Scientist: The target is a bacterial DUF4186 domain-containing protein, with this sequence: MSDSLDQRLAAIARHPFRAKFHLRGRDLATAELSGPSTMRWYAYDVIAKRLASAEPRKDGKQTPYRGHPVFVAQHATATCCRTCLERWHQIPKGRELTRAERTYVVDVICRWIEREVADGARSGP

The starting design is an 84-residue minibinder: SARERRALRLARRWAPEVARELKAARAAKGLDFSTVPDEEGAELMRESVEKVAARHGVPPGPDFELLKQHLFVLVKRILEREAQ

The predicted pose of the binder on its target:
Amino acid sequence: MSDSLDQRLAAIARHPFRAKFHLRGRDLATAELSGPSTMRWYAYDVIAKRLASAEPRKDGKQTPYRGHPVFVAQHATATCCRTCLERWHQIPKGRELTRAERTYVVDVICRWIEREVADGARSGP
Amino acid sequence: SARERRALRLARRWAPEVARELKAARAAKGLDFSTVPDEEGAELMRESVEKVAARHGVPPGPDFELLKQHLFVLVKRILEREAQ
């Protein structure tokens, strides 16, 4: 399961716009201090509020670029709007996200954050 | 910032109240707190935060969102410490 998810993340990161996003500064600190369970709580809240409905406001394109690790992850993983979910994750727009789809999107976001935190901890030669 | 400091102060004040709401909601559904949150657990957390915020007259908006971010962290820490 994690290998398949990691393969999906690697494929998305080949795109130059997606590859440029990293957790830095305050957002990295928030991810490290909050821990993985809190990241999952907030990710579910963000997806439910901003993306899950059949026609979210402005397709969900109001996702901030900074201010919380989940927002950065959404841009890095193409989970920032319904058009991106359709193009990059084969999740059709125009209908409400299913429970399985919401869980998948949260898994993608949280795995990306986990990897960024781990990369920050691996400072050295 | 002053906005972030105020949000943290309110979160510290209200986190115990949110934790109590969440514990009651989980008990009513027979849910185990110790596991990694699934969607149902996350929904109960969001609802508990919203209930407490409404009780104290905090409207939706940027201040509520900052408060919510801090509450998620502090409430989780309270519950983890109590489960030890």

What does the site look like?

Colleague: It is mostly helical. The target's Trp41, Tyr42 and Tyr44 offer aromatic surfaces, bordered by charged residues such as Arg40, Asp45, Lys49, Arg99 and Arg102. The binder meets them mainly with its second and third helices and the loop before helix 2. All the structures and binding outcomes we discuss come from computational prediction, not measurement.

Scientist: Each design is made from the best so far, the incumbent. Which way does affinity move with the swap A42W?

Colleague: Upward, in the prediction, so this becomes the incumbent. The binder's Ala42, in helix 2, rests against the target's Trp41 and Tyr44. Tryptophan keeps both and extends to Asp45 and Ala48. Covering more surface probably outweighs the contact lost between the binder's Phe33 and the target's Trp41.

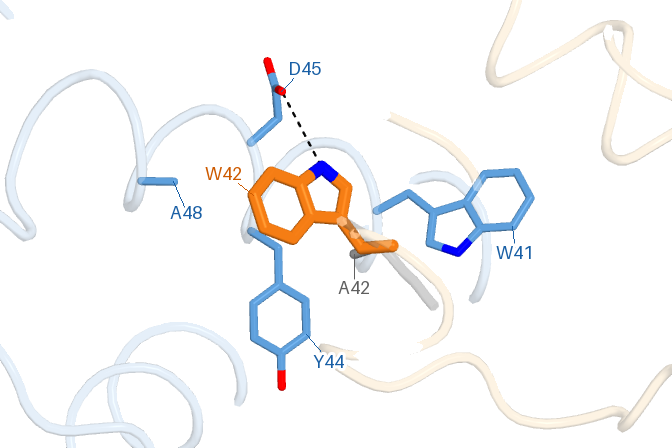
A42W beside target Trp41, Tyr44, Asp45 and Ala48, with the old side chain gray, the new one orange and target residues blue. Throughout, dashed lines are the polar contacts of just the one model drawn; the text counts only contacts that most of the models share.

Scientist: Is a design with Q69L and F72W a tighter or looser binder than the incumbent?

Colleague: Far looser, as modelled. In binder helix 3, Gln69 hydrogen-bonds to the target's Tyr42; leucine cannot, and lies against His68. Tryptophan at 72 keeps phenylalanine's target partners, Trp41, Tyr42 and Asp45, but the binder's Lys68, Lys76 and Arg77 lose contacts. The helix may sit less well, though neither swap can be blamed alone.

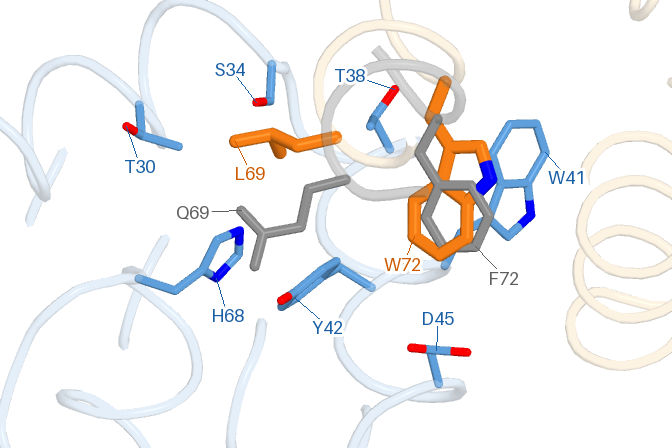
Q69L and F72W, with target residues including Trp41, Tyr42, Asp45 and His68.

Scientist: How does R26M affect the thermodynamic favourability of binding?

Colleague: It is predicted to go up, and the swap is kept. Binder position 26, in helix 1, only grazes the target's Trp41 with either side chain, so direct contact doesn't explain the gain. The effect may be indirect: the binder's Phe33 returns to that tryptophan, and its Asp38 now touches and hydrogen-bonds to it.

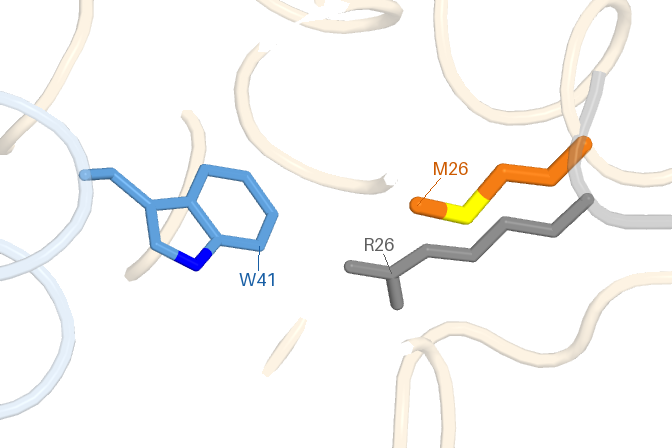
The binder's R26M, shown with target Trp41.

Scientist: Does E39D raise binding?

Colleague: No, it lowers predicted binding. Glu39, in binder helix 2, lies against the target's Tyr44 and forms salt bridges with Arg99 and Arg102. Aspartate has the same charge but is one carbon shorter, and loses Arg102, so reach seems to matter. The binder's neighbouring Asp38 also lets go of the target's Trp41.

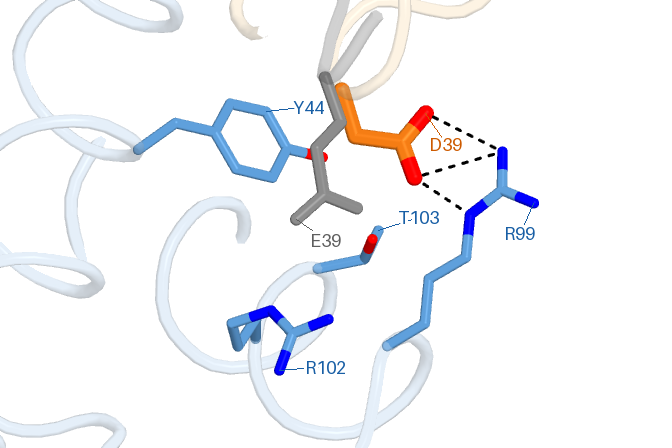
E39D with target Tyr44, Arg99, Arg102 and Thr103.

Scientist: Where does affinity go with K68D?

Colleague: It is expected to stay about level, so the incumbent stands. Lys68, in binder helix 3, pairs with the target's Asp45. Aspartate sits near that like charge but pairs with the target's Lys49, which the binder's Glu65 releases. Meanwhile the binder's Arg46 takes up Asp45. This exchange of partners plausibly evens out.

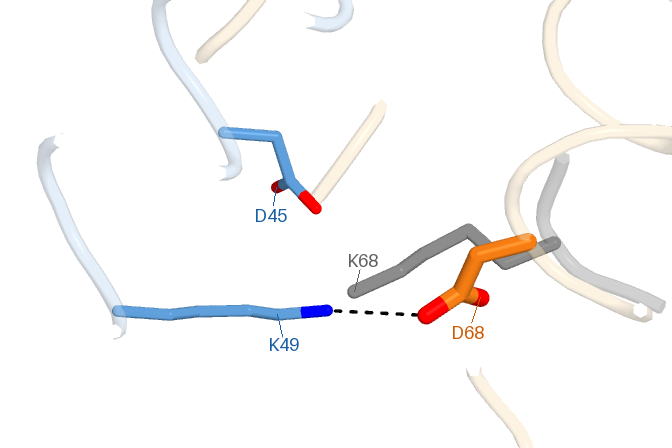
K68D with target Asp45 and Lys49.

Scientist: Do F33H and K76R together make a tighter or looser binder?

Colleague: Neither; computed affinity roughly matches the incumbent's. Histidine at binder loop position 33 gives up phenylalanine's contact with the target's Trp41. In helix 3, Lys76 lies along the target's Ser37, Thr38 and Trp41, hydrogen-bonding to Ser37. Arginine loses Thr38 but keeps the others, bonding to the serine's backbone. The pair appears tolerated, but isn't carried forward.

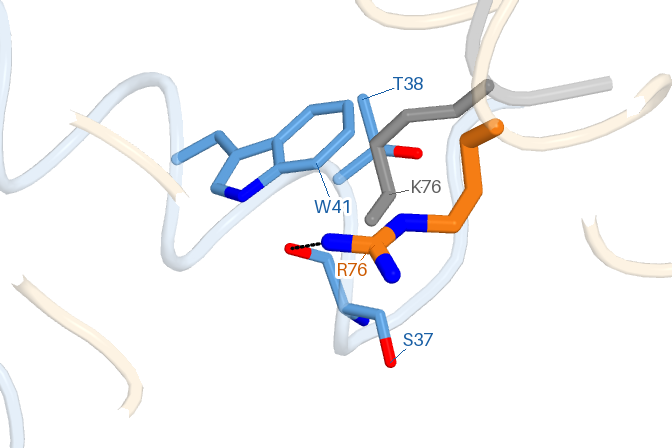
K76R with target Ser37, Thr38 and Trp41.

Scientist: What happens to the favourability of binding with E4D and K76L?

Colleague: It is essentially unaffected in the model, and neither is kept. Either acid at binder position 4, in helix 1, forms a salt bridge with the target's Arg26. Leucine at 76 cannot hydrogen-bond to the target's Ser37, yet still covers it, Thr38 and Trp41. Perhaps lysine contributes mainly through its hydrocarbon stem.

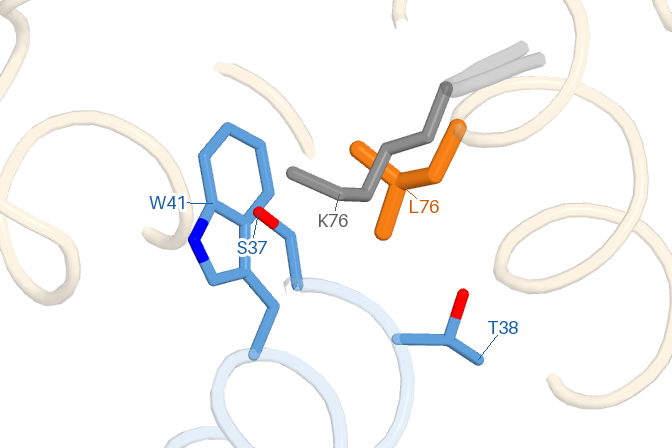
K76L beside target Ser37, Thr38 and Trp41.

Scientist: Tell me whether K76F raises binding.

Colleague: It doesn't; predicted binding is flat, and lysine stays. Phenylalanine covers the same target residues without the hydrogen bond, and the binder's Val36 gains contact with the target's Trp41. As a lone swap, this is clearer evidence that position 76 can do without a charge.

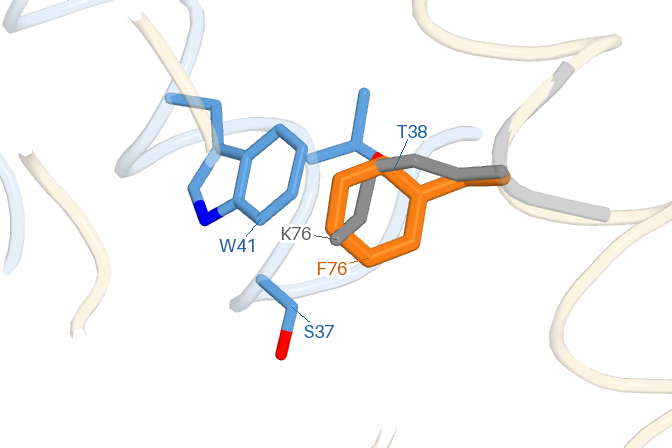
K76F with target Ser37, Thr38 and Trp41.

Scientist: In which direction does R77G move affinity?

Colleague: Hardly anywhere, by the prediction. Arg77, in binder helix 3, hydrogen-bonds to the backbone of the target's Leu33, whereas glycine makes no lasting contact. That bond seems to be worth little, perhaps because water can replace it. The incumbent remains.

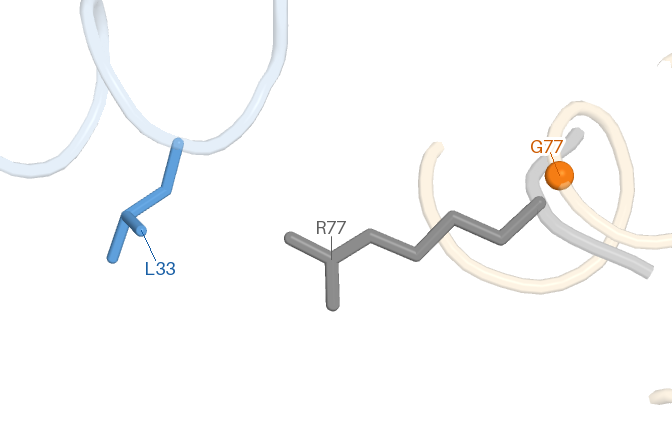
R77G with target Leu33.

Scientist: Is the design with F33Y and D38F tighter or looser?

Colleague: Much looser, as computed. Tyrosine at binder position 33 still touches the target's Trp41. Asp38, in binder helix 2, has a salt bridge to the target's Arg40 and a hydrogen bond to Trp41. Phenylalanine touches both, and Tyr44 too, but can form neither bond. Losing those polar pairings is a plausible cause, although the swaps aren't tested separately and the binder's Trp42 and Lys76 lose hydrogen bonds as well.

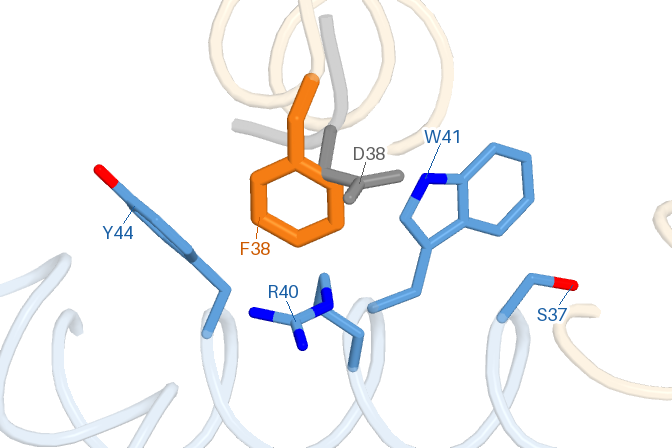
D38F with target Ser37, Arg40, Trp41 and Tyr44.

Scientist: How do Q69R and K76H affect how favourable binding is?

Colleague: The prediction is about the same, so neither is adopted. Arginine at binder position 69 preserves glutamine's hydrogen bond to the target's Tyr42 and its contact with His68, and adds a bond to the backbone of Gly67. Histidine at 76 stays against the target's Ser37 and Trp41 but loses Thr38 and the serine hydrogen bond. Gains and losses may cancel, or each may be small.

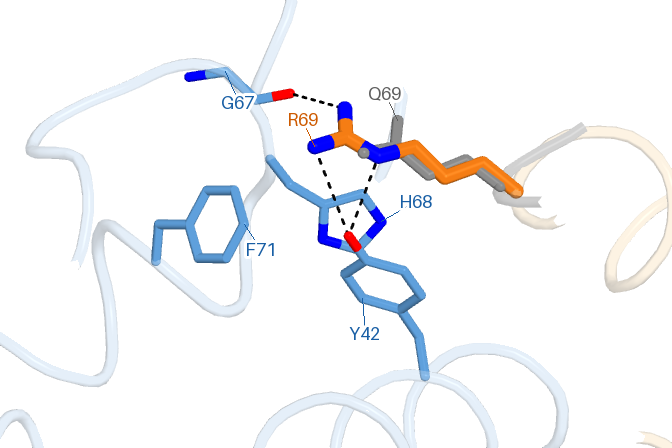
Q69R with target Tyr42, Gly67, His68 and Phe71.

Scientist: Do W42A and M45L raise binding?

Colleague: They do in the model, giving a new incumbent. Binder position 42 returns to alanine, keeping the target's Trp41 but giving up Tyr44, Asp45 and Ala48. Leucine at 45, a turn along helix 2, touches Trp41 as methionine does. The binder's Val36, Asp38 and Arg46 gain contacts with the target's Trp41, Tyr44 and Asp45, respectively.

Scientist: How does that fit with A42W?

Colleague: The surroundings differ. With Met26 and Leu45 present, the helix may settle well without the bulky ring, but we can't divide the credit between these two swaps.

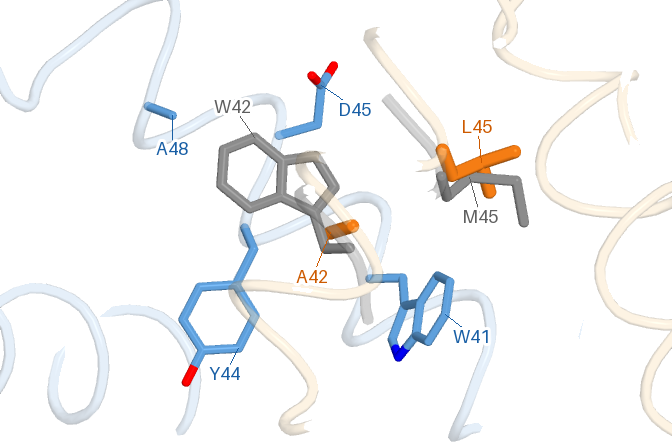
W42A and M45L with target Trp41, Tyr44, Asp45 and Ala48.

Scientist: Which way does affinity move with R77T?

Colleague: Predicted affinity stays put, as does the incumbent. The short threonine loses arginine's bond to the backbone of the target's Leu33 and finds no stable partner. Like glycine, it suggests that this contact is dispensable.

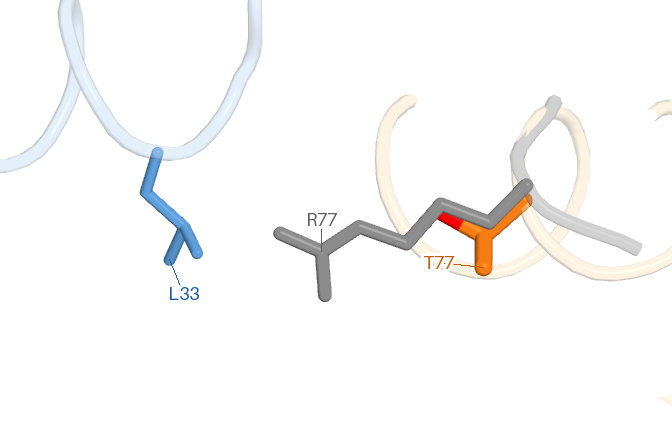
R77T with target Leu33.

Scientist: Against the incumbent, is K76S tighter or looser?

Colleague: Far looser, the model predicts. Serine merely brushes the target's Thr38, abandoning lysine's contacts with Ser37 and Trp41. The lost charge and hydrogen bond are unlikely to be the whole cause, since leucine and phenylalanine lack them too. More probably, serine is too small to cover this patch.

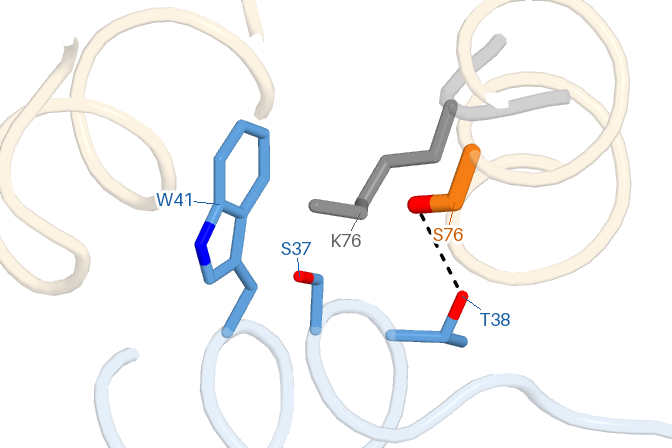
K76S with target Ser37, Thr38 and Trp41.

Scientist: How does K76F affect the favourability of binding in this incumbent?

Colleague: It is again computed to be about unchanged, and lysine is retained. The ring loses the hydrogen bond but spans the target's Ser37, Thr38 and Trp41, supporting the idea that coverage is what counts.

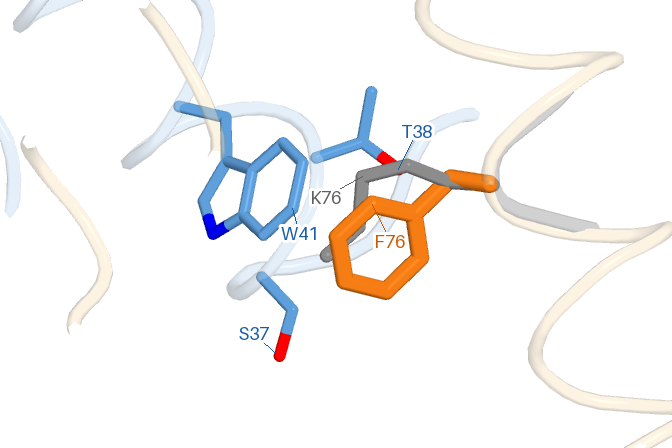
K76F alongside target Ser37, Thr38 and Trp41.

Scientist: Does K76M raise binding?

Colleague: No, expected binding is level, so the incumbent holds. Methionine resembles lysine's long, flexible stem and covers the same target patch without bonding to Ser37. The binder's Glu39 also loses its salt bridge to the target's Arg99, at no evident cost.

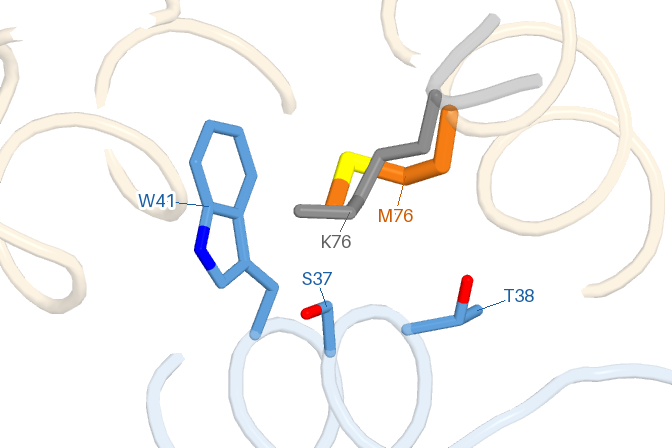
K76M with target Ser37, Thr38 and Trp41.

Scientist: Which design is best overall?

Colleague: The one carrying R26M and M45L, with position 42 back at alanine: SARERRALRLARRWAPEVARELKAAMAAKGLDFSTVPDEEGAELLRESVEKVAARHGVPPGPDFELLKQHLFVLVKRILEREAQ

It is predicted to bind far better than the start, and its interface is modelled with confidence.

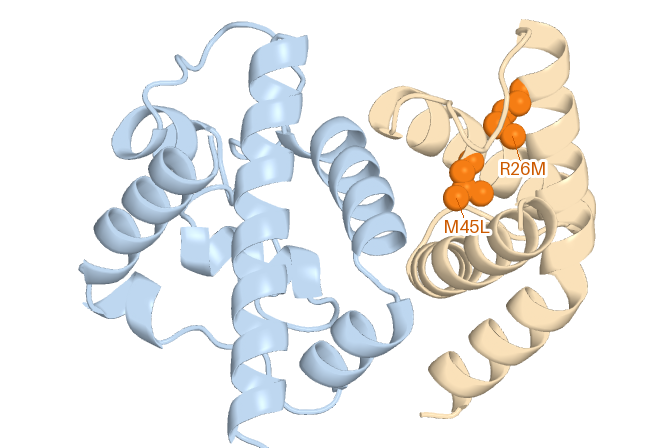
The final complex, with the target pale blue, the binder pale orange and side chains that differ from the start as orange spheres.

Scientist: So what does this target want from a binder?

Colleague: The predictions favour surrounding its Trp41 with nonpolar side chains, here the binder's Phe33, Val36, Ala42, Leu45 and Phe72, with Met26 nearby. Around that centre they favour matched polar groups: binder Asp38 for the target's Arg40 and Trp41, an acid at 39 long enough to reach the target's Arg102, and probably a hydrogen-bonding residue at 69 for the target's Tyr42. The evidence for 38 and 69 comes from paired swaps, so it is less certain.

Binder position 76 appears to need size more than any particular chemistry, while 68 tolerates charge reversal and 77 accepts small residues. The predictions argue against shrinking 76 to serine, shortening the acid at 39, and combinations that replace the polar groups at 38 or 69 with hydrophobic ones.